Student: A tryptophan stands out in the site on this target, the C-terminal domain of the flagellar motor switch protein FliG. What does a 65-residue minibinder place around it?

The target is: MGKIRSTLDIVMDRTKNLSMTSEERENLKRKELSDTVRAWVQRYLDGKMNLDEMRARVESSKDDRPLELSLLKSELVSGILLGADNDKLIDALDRVCGIDRGKISAIIDDHQAKLDALMSRNLEHLRLQLEKEGIRGSSVVPNLARSESWQDSARKVQDSLTREITGIL

The starting binder is: MTHEEVAKKLVRAAMFQIALSGNPESAKQVFKSTLSSYSDEDREAIKEEIVRLGAELGEDFSDYL

Tutor: That is the target's W150, and the binder's first helix lays A19 against it. Nearby, binder M15 touches target M119, L144 and A145, binder F16 meets L82, L115, A154 and Q158, and binder R12 pairs with D116. All structures and changes in binding here are computed, with nothing measured. Each design is compared with the reference, the best so far.

Student: What does R12K+T34R do to the starting binder?

Tutor: It comes out ahead in the prediction and becomes the reference. K12 keeps the salt bridge to target D116. On helix 2, T34 has no steady contact, whereas the longer R34 hydrogen-bonds to the target backbone at G83 and A84. That added reach may help, though neither mutation appears alone.

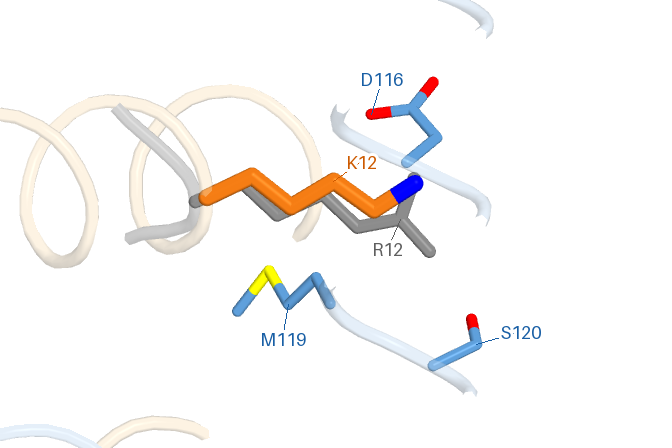
R12K near target D116, M119 and S120, with the old side chain gray, the new one orange and target residues blue. The close-ups each come from a single predicted structure, whose polar contacts are dashed; only those that persist from model to model count as bonds in the text.

Student: And F16V+L57V, on helices 1 and 3?

Tutor: The prediction puts it ahead, so both carry forward. V16 gives up the phenylalanine's contacts with target A154 and Q158, keeps L82 and L115, and adds L81. V57 trades target L123 for L144, retaining their backbone hydrogen bond. Binder M15 also reaches W150, so smaller side chains may let the helices settle better.

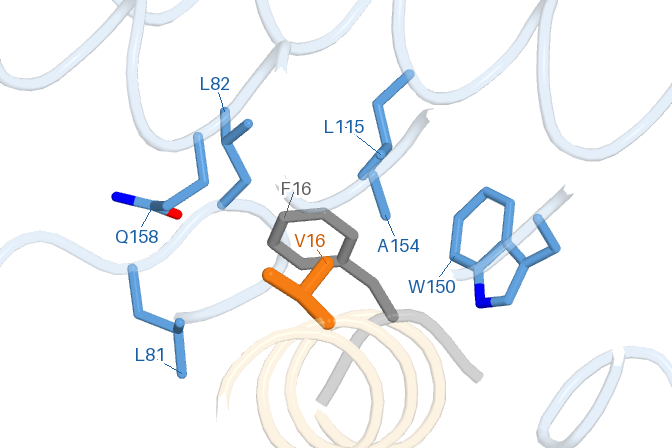
F16V among target L81, L82, L115, W150, A154 and Q158.

Student: How does M15S+R34V fare?

Tutor: Far behind in the prediction, with no reliable placement on the target. Serine is too short and polar to replace methionine against target M119, L144, A145 and W150. Valine cannot supply R34's hydrogen bond, now to the backbone of D85. Either loss could matter.

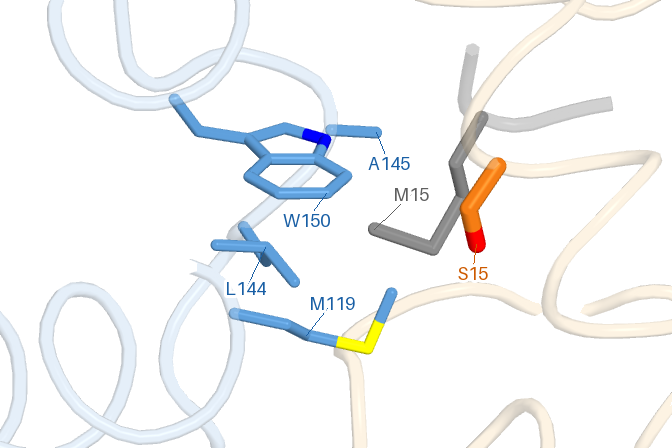
M15S beside target M119, L144, A145 and W150.

Student: What about V30A+G58L?

Tutor: This comes out far behind, and the predicted arrangement is uncertain. Binder V30, on helix 2, only grazes target L81, while the backbone of loop residue G58 hydrogen-bonds to N143. Leucine may not tolerate a turn that suits glycine, and alanine may weaken the binder's own packing.

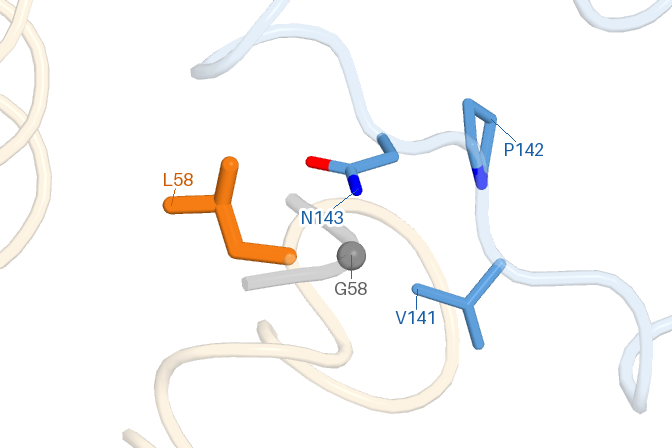
G58L near target V141, P142 and N143.

Student: Suppose we take K9E+E59D?

Tutor: It falls far behind in the prediction, without a dependable complex. Binder K9 only brushes target G83 and A84, but E59 rests on A145 and pairs with R146. Aspartate keeps the charge with less reach, while E9 might be repelled by the target's nearby aspartates.

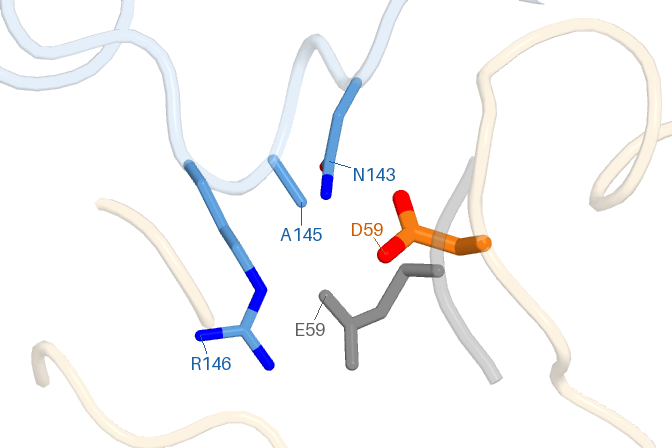
E59D with target N143, A145 and R146.

Student: What happens with K12R+A19G?

Tutor: It comes out behind in the prediction. R12 keeps the salt bridge to target D116 but loses M119. Binder A19 rests on Q151 and makes a backbone hydrogen bond to R155, whereas glycine only skims that helix. Losing the methyl plausibly costs both packing and helix stability.

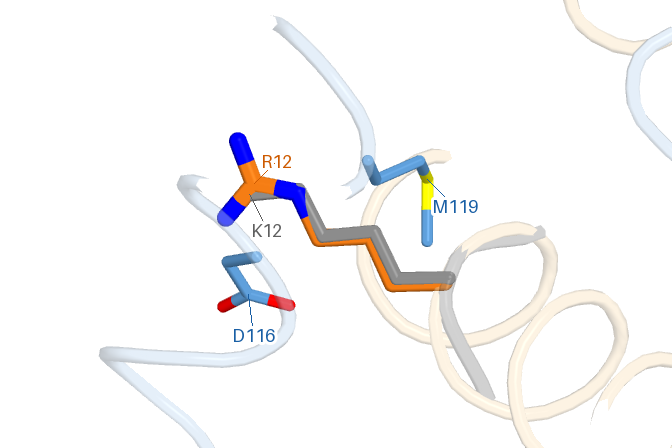
K12R by target D116 and M119, with the old binder laid onto the new pose.

Student: And K12R+V57L?

Tutor: The prediction places it far behind. R12 still pairs with target D116 and adds Q112. L57 keeps the backbone bond to L144, but its side chain moves from that residue to M119 and L123. These contacts look reasonable and don't explain so large a drop.

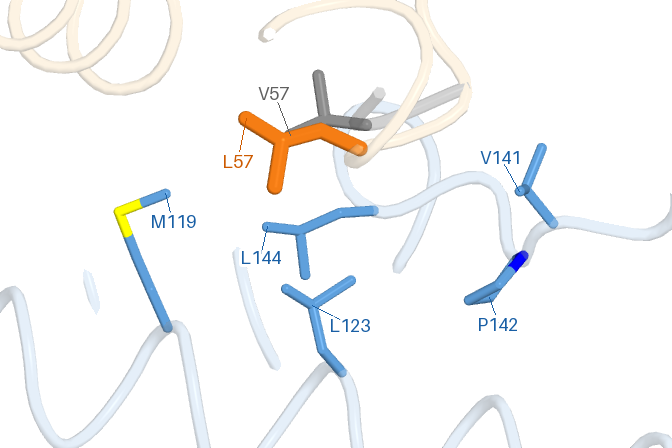
V57L among target M119, L123, V141, P142 and L144.

Student: What of E59Q+D63K, both in the binder's tail?

Tutor: That design comes out ahead in the prediction and is the new reference. Q59 gives up the salt bridge to target R146, only brushing N143 and A145, while binder V57 gains L123. Position 63 has no steady contact either way. Both mutations remove negative charge, which may suit a site containing several aspartates.

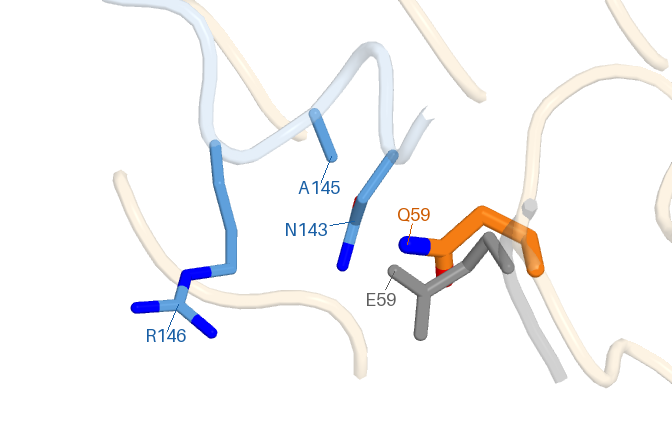
E59Q alongside target N143, A145 and R146.

Student: How about K12E+I18Q on helix 1?

Tutor: It lands far behind in the prediction, with no trustworthy placement. Glutamate puts a negative charge where lysine pairs with target D116, so repulsion is a likely cause. Binder I18 hardly meets A145, though a polar replacement could also contribute.

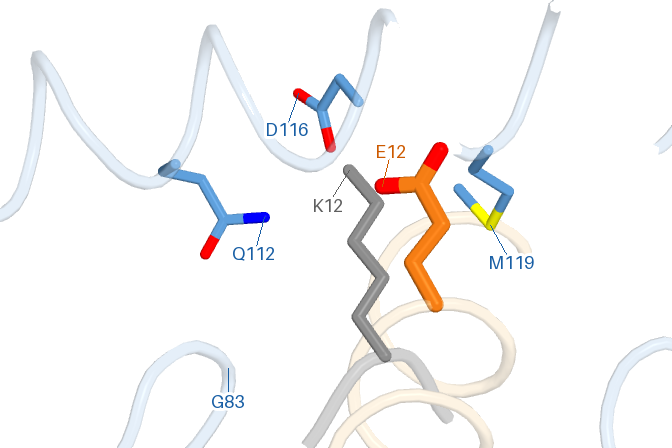
K12E near target G83, Q112, D116 and M119.

Student: Where does R34G+Q59E end up?

Tutor: Far behind the reference in the prediction. E59 regains the salt bridge to target R146 and hydrogen-bonds to N143, but binder K63 now sits near R146's like charge. G34 loses arginine's light contacts around target L81 and D85, and may loosen helix 2. A restored salt bridge is evidently no guarantee.

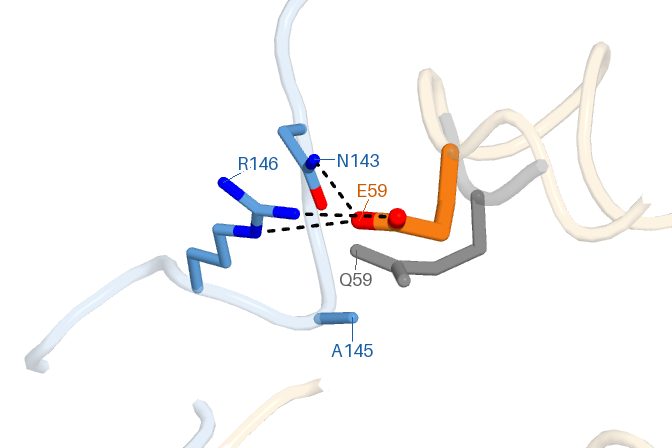
Q59E facing target N143, A145 and R146.

Student: What does K9T+A13R change?

Tutor: It comes out about level in the prediction, so the reference stays. T9 loses a faint touch on target G83. Binder A13 nestles against L81, G83 and A84, while arginine keeps only G83. The K12 salt bridge goes too, but new contacts, including binder Q17's hydrogen bond to the L82 backbone, may compensate.

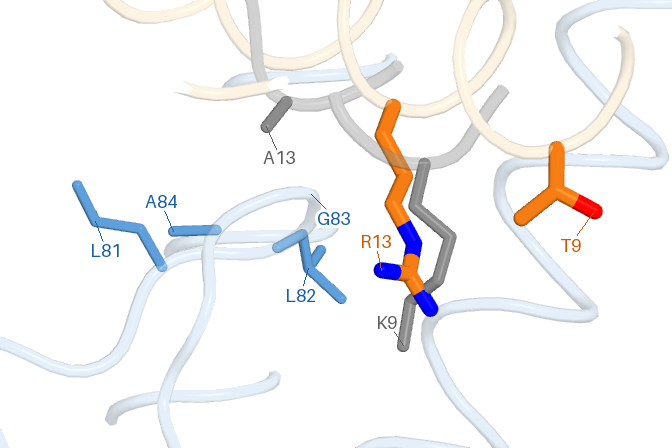
A13R and K9T by target L81, L82, G83 and A84.

Student: And M15E+R34N?

Tutor: This one finishes far behind in the prediction. Binder M15 touches target L144, A145 and W150, but glutamate keeps only L144, and placing a charge on that nonpolar patch is probably costly. N34 retains just a slight touch on D85, so the blame may be shared.

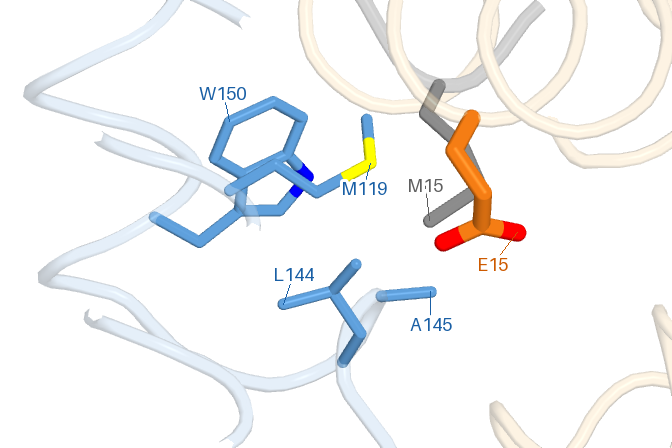
M15E against target M119, L144, A145 and W150.

Student: What comes of K9Y+G58S?

Tutor: The prediction has it far behind. Y9 finds no steady partner. S58 turns glycine's light contact into packing on target N143 and hydrogen bonds to the V141 and P142 backbone. Yet binder A13 loses L81 and A84, and M15 loses W150, so the local gain may disturb helix 1's seating.

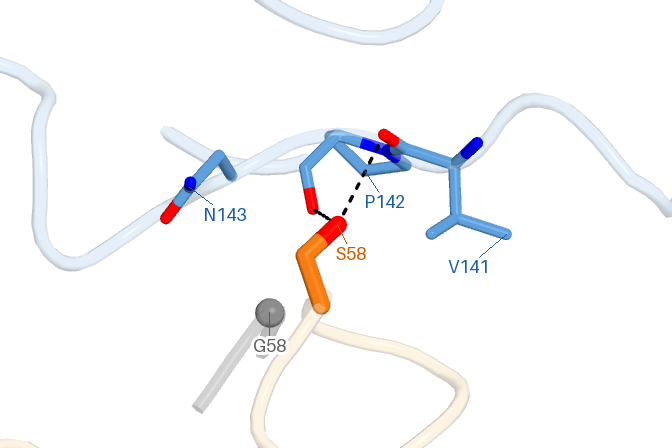
G58S next to target V141, P142 and N143.

Student: How does A19E+R34I compare?

Tutor: It comes out far behind, with no convincing predicted complex. Glutamate brings bulk and charge to where alanine meets target Q151. Isoleucine removes the positive charge near D85. Both are plausible causes.

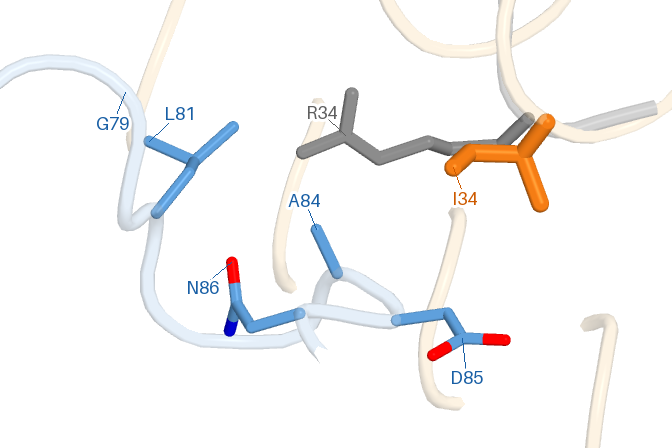
R34I near target G79, L81, A84, D85 and N86, with the variant laid onto the earlier design's pose.

Student: What about A13V+Q17I?

Tutor: That pair also trails far behind in the prediction. I17 leans on target L81 more than glutamine does, but V13 keeps only G83, losing L81 and A84, and binder M15 leaves W150. Both new residues branch close to the backbone, which may fit this helix poorly.

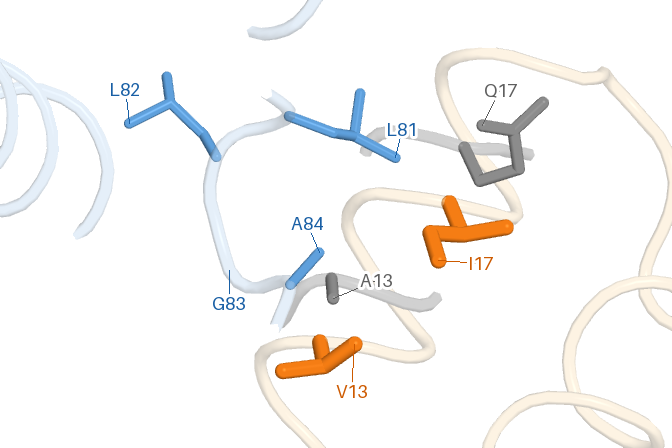
A13V and Q17I beside target L81, L82, G83 and A84.

Student: And L20M+Q59Y?

Tutor: It comes out ahead in the prediction, and both mutations join the reference. M20 keeps leucine's contacts with target R155 and Q158. Where glutamine makes only glancing contact, Y59 lies on L144 and A145 and hydrogen-bonds to W150 and Q151. Binder M15 cedes L144 and A145. Tyrosine's ring and hydroxyl seem the likelier source of the gain, though that isn't isolated.

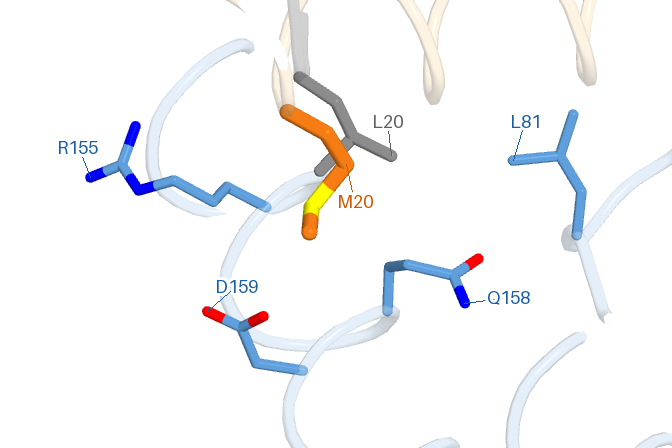
L20M with target L81, R155, Q158 and D159.

Student: What does A19Y+E56V give?

Tutor: A design far behind in the prediction, whose placement is unresolved. Tyrosine probably overfills the space alanine occupies against target Q151. Binder E56, on helix 3, scarcely meets V141 and P142, so its contribution is unclear.

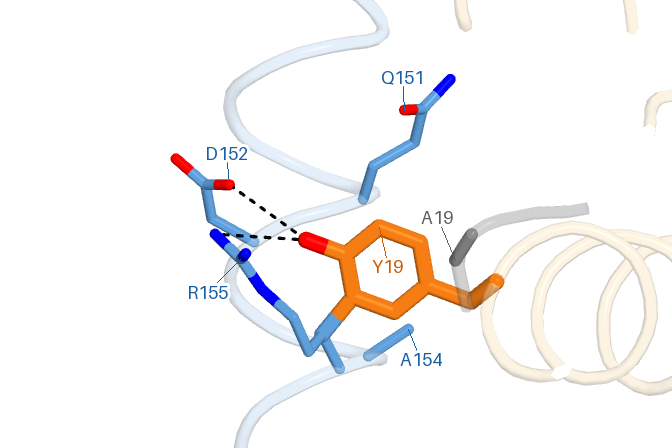
A19Y by target Q151, D152, A154 and R155.

Student: And V6L+A19G?

Tutor: Here the prediction is far behind, with no reliable complex. Binder V6 has no steady target contact, so leucine might act through the fold. Glycine again removes the methyl facing Q151. Both designs with G19 fall behind, though each carries another mutation.

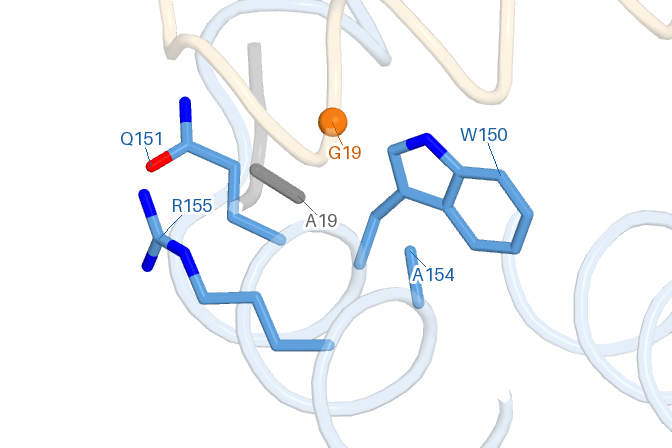
A19G near target W150, Q151, A154 and R155.

Student: How does A55L+V57I do on helix 3?

Tutor: It comes out roughly even in the prediction, leaving the reference unchanged. L55, like alanine, just grazes target V141. I57 preserves valine's contacts with L123 and L144 and the backbone bond. Isoleucine branches where valine does, which may be why it seems better tolerated than leucine.

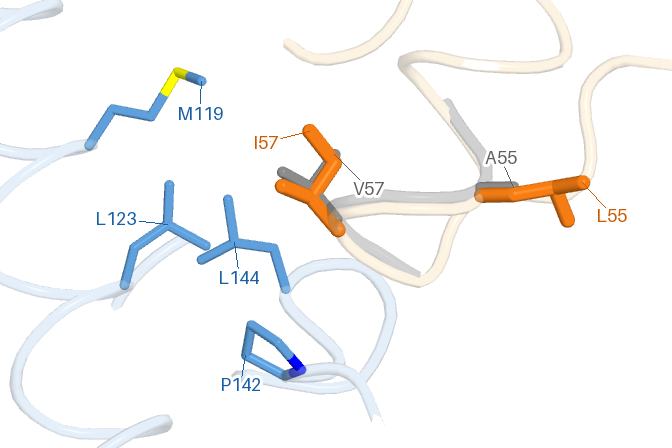
V57I and A55L near target M119, L123, P142 and L144.

Student: Which design is best overall?

Tutor: The one with R12K+F16V+L20M+T34R+L57V+E59Y+D63K. It comes out far ahead of the start in the prediction, with a confidently modelled interface.

Its sequence is: MTHEEVAKKLVKAAMVQIAMSGNPESAKQVFKSRLSSYSDEDREAIKEEIVRLGAEVGYDFSKYL

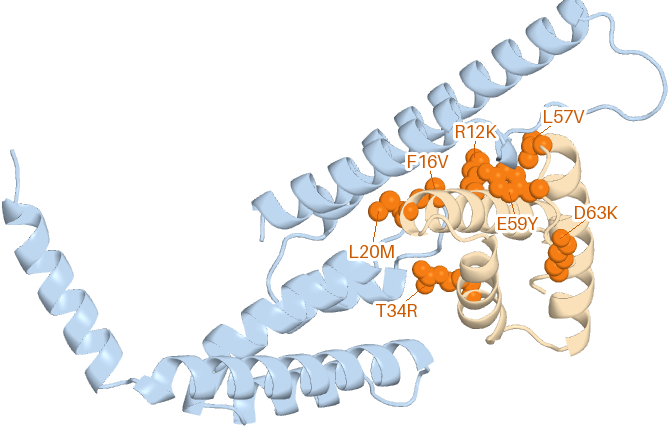
The final complex, with the target pale blue, the binder pale orange and side chains that differ from the start as orange spheres.

Student: So what does this target want from a binder?

Tutor: The predictions favor a mostly nonpolar face on helix 1: small A13 against target L81, G83 and A84, M15 on W150, compact V16 by L81 and L115, A19 against Q151, and M20 along R155 and Q158. At its edge, K12 suits target D116, and arginine is favored at binder position 34, near D85, despite its light contacts. Binder V30 adds a touch on L81.

On the other flank, they favor valine or isoleucine at binder position 57 against target L123 and L144, glycine at 58, and tyrosine at 59, bonding to W150 and Q151.

They disfavor an acid at binder position 12, polar residues at 15, glycine or larger residues at 19, and losing R34. Since the mutations all come in pairs, these individual preferences remain inferences.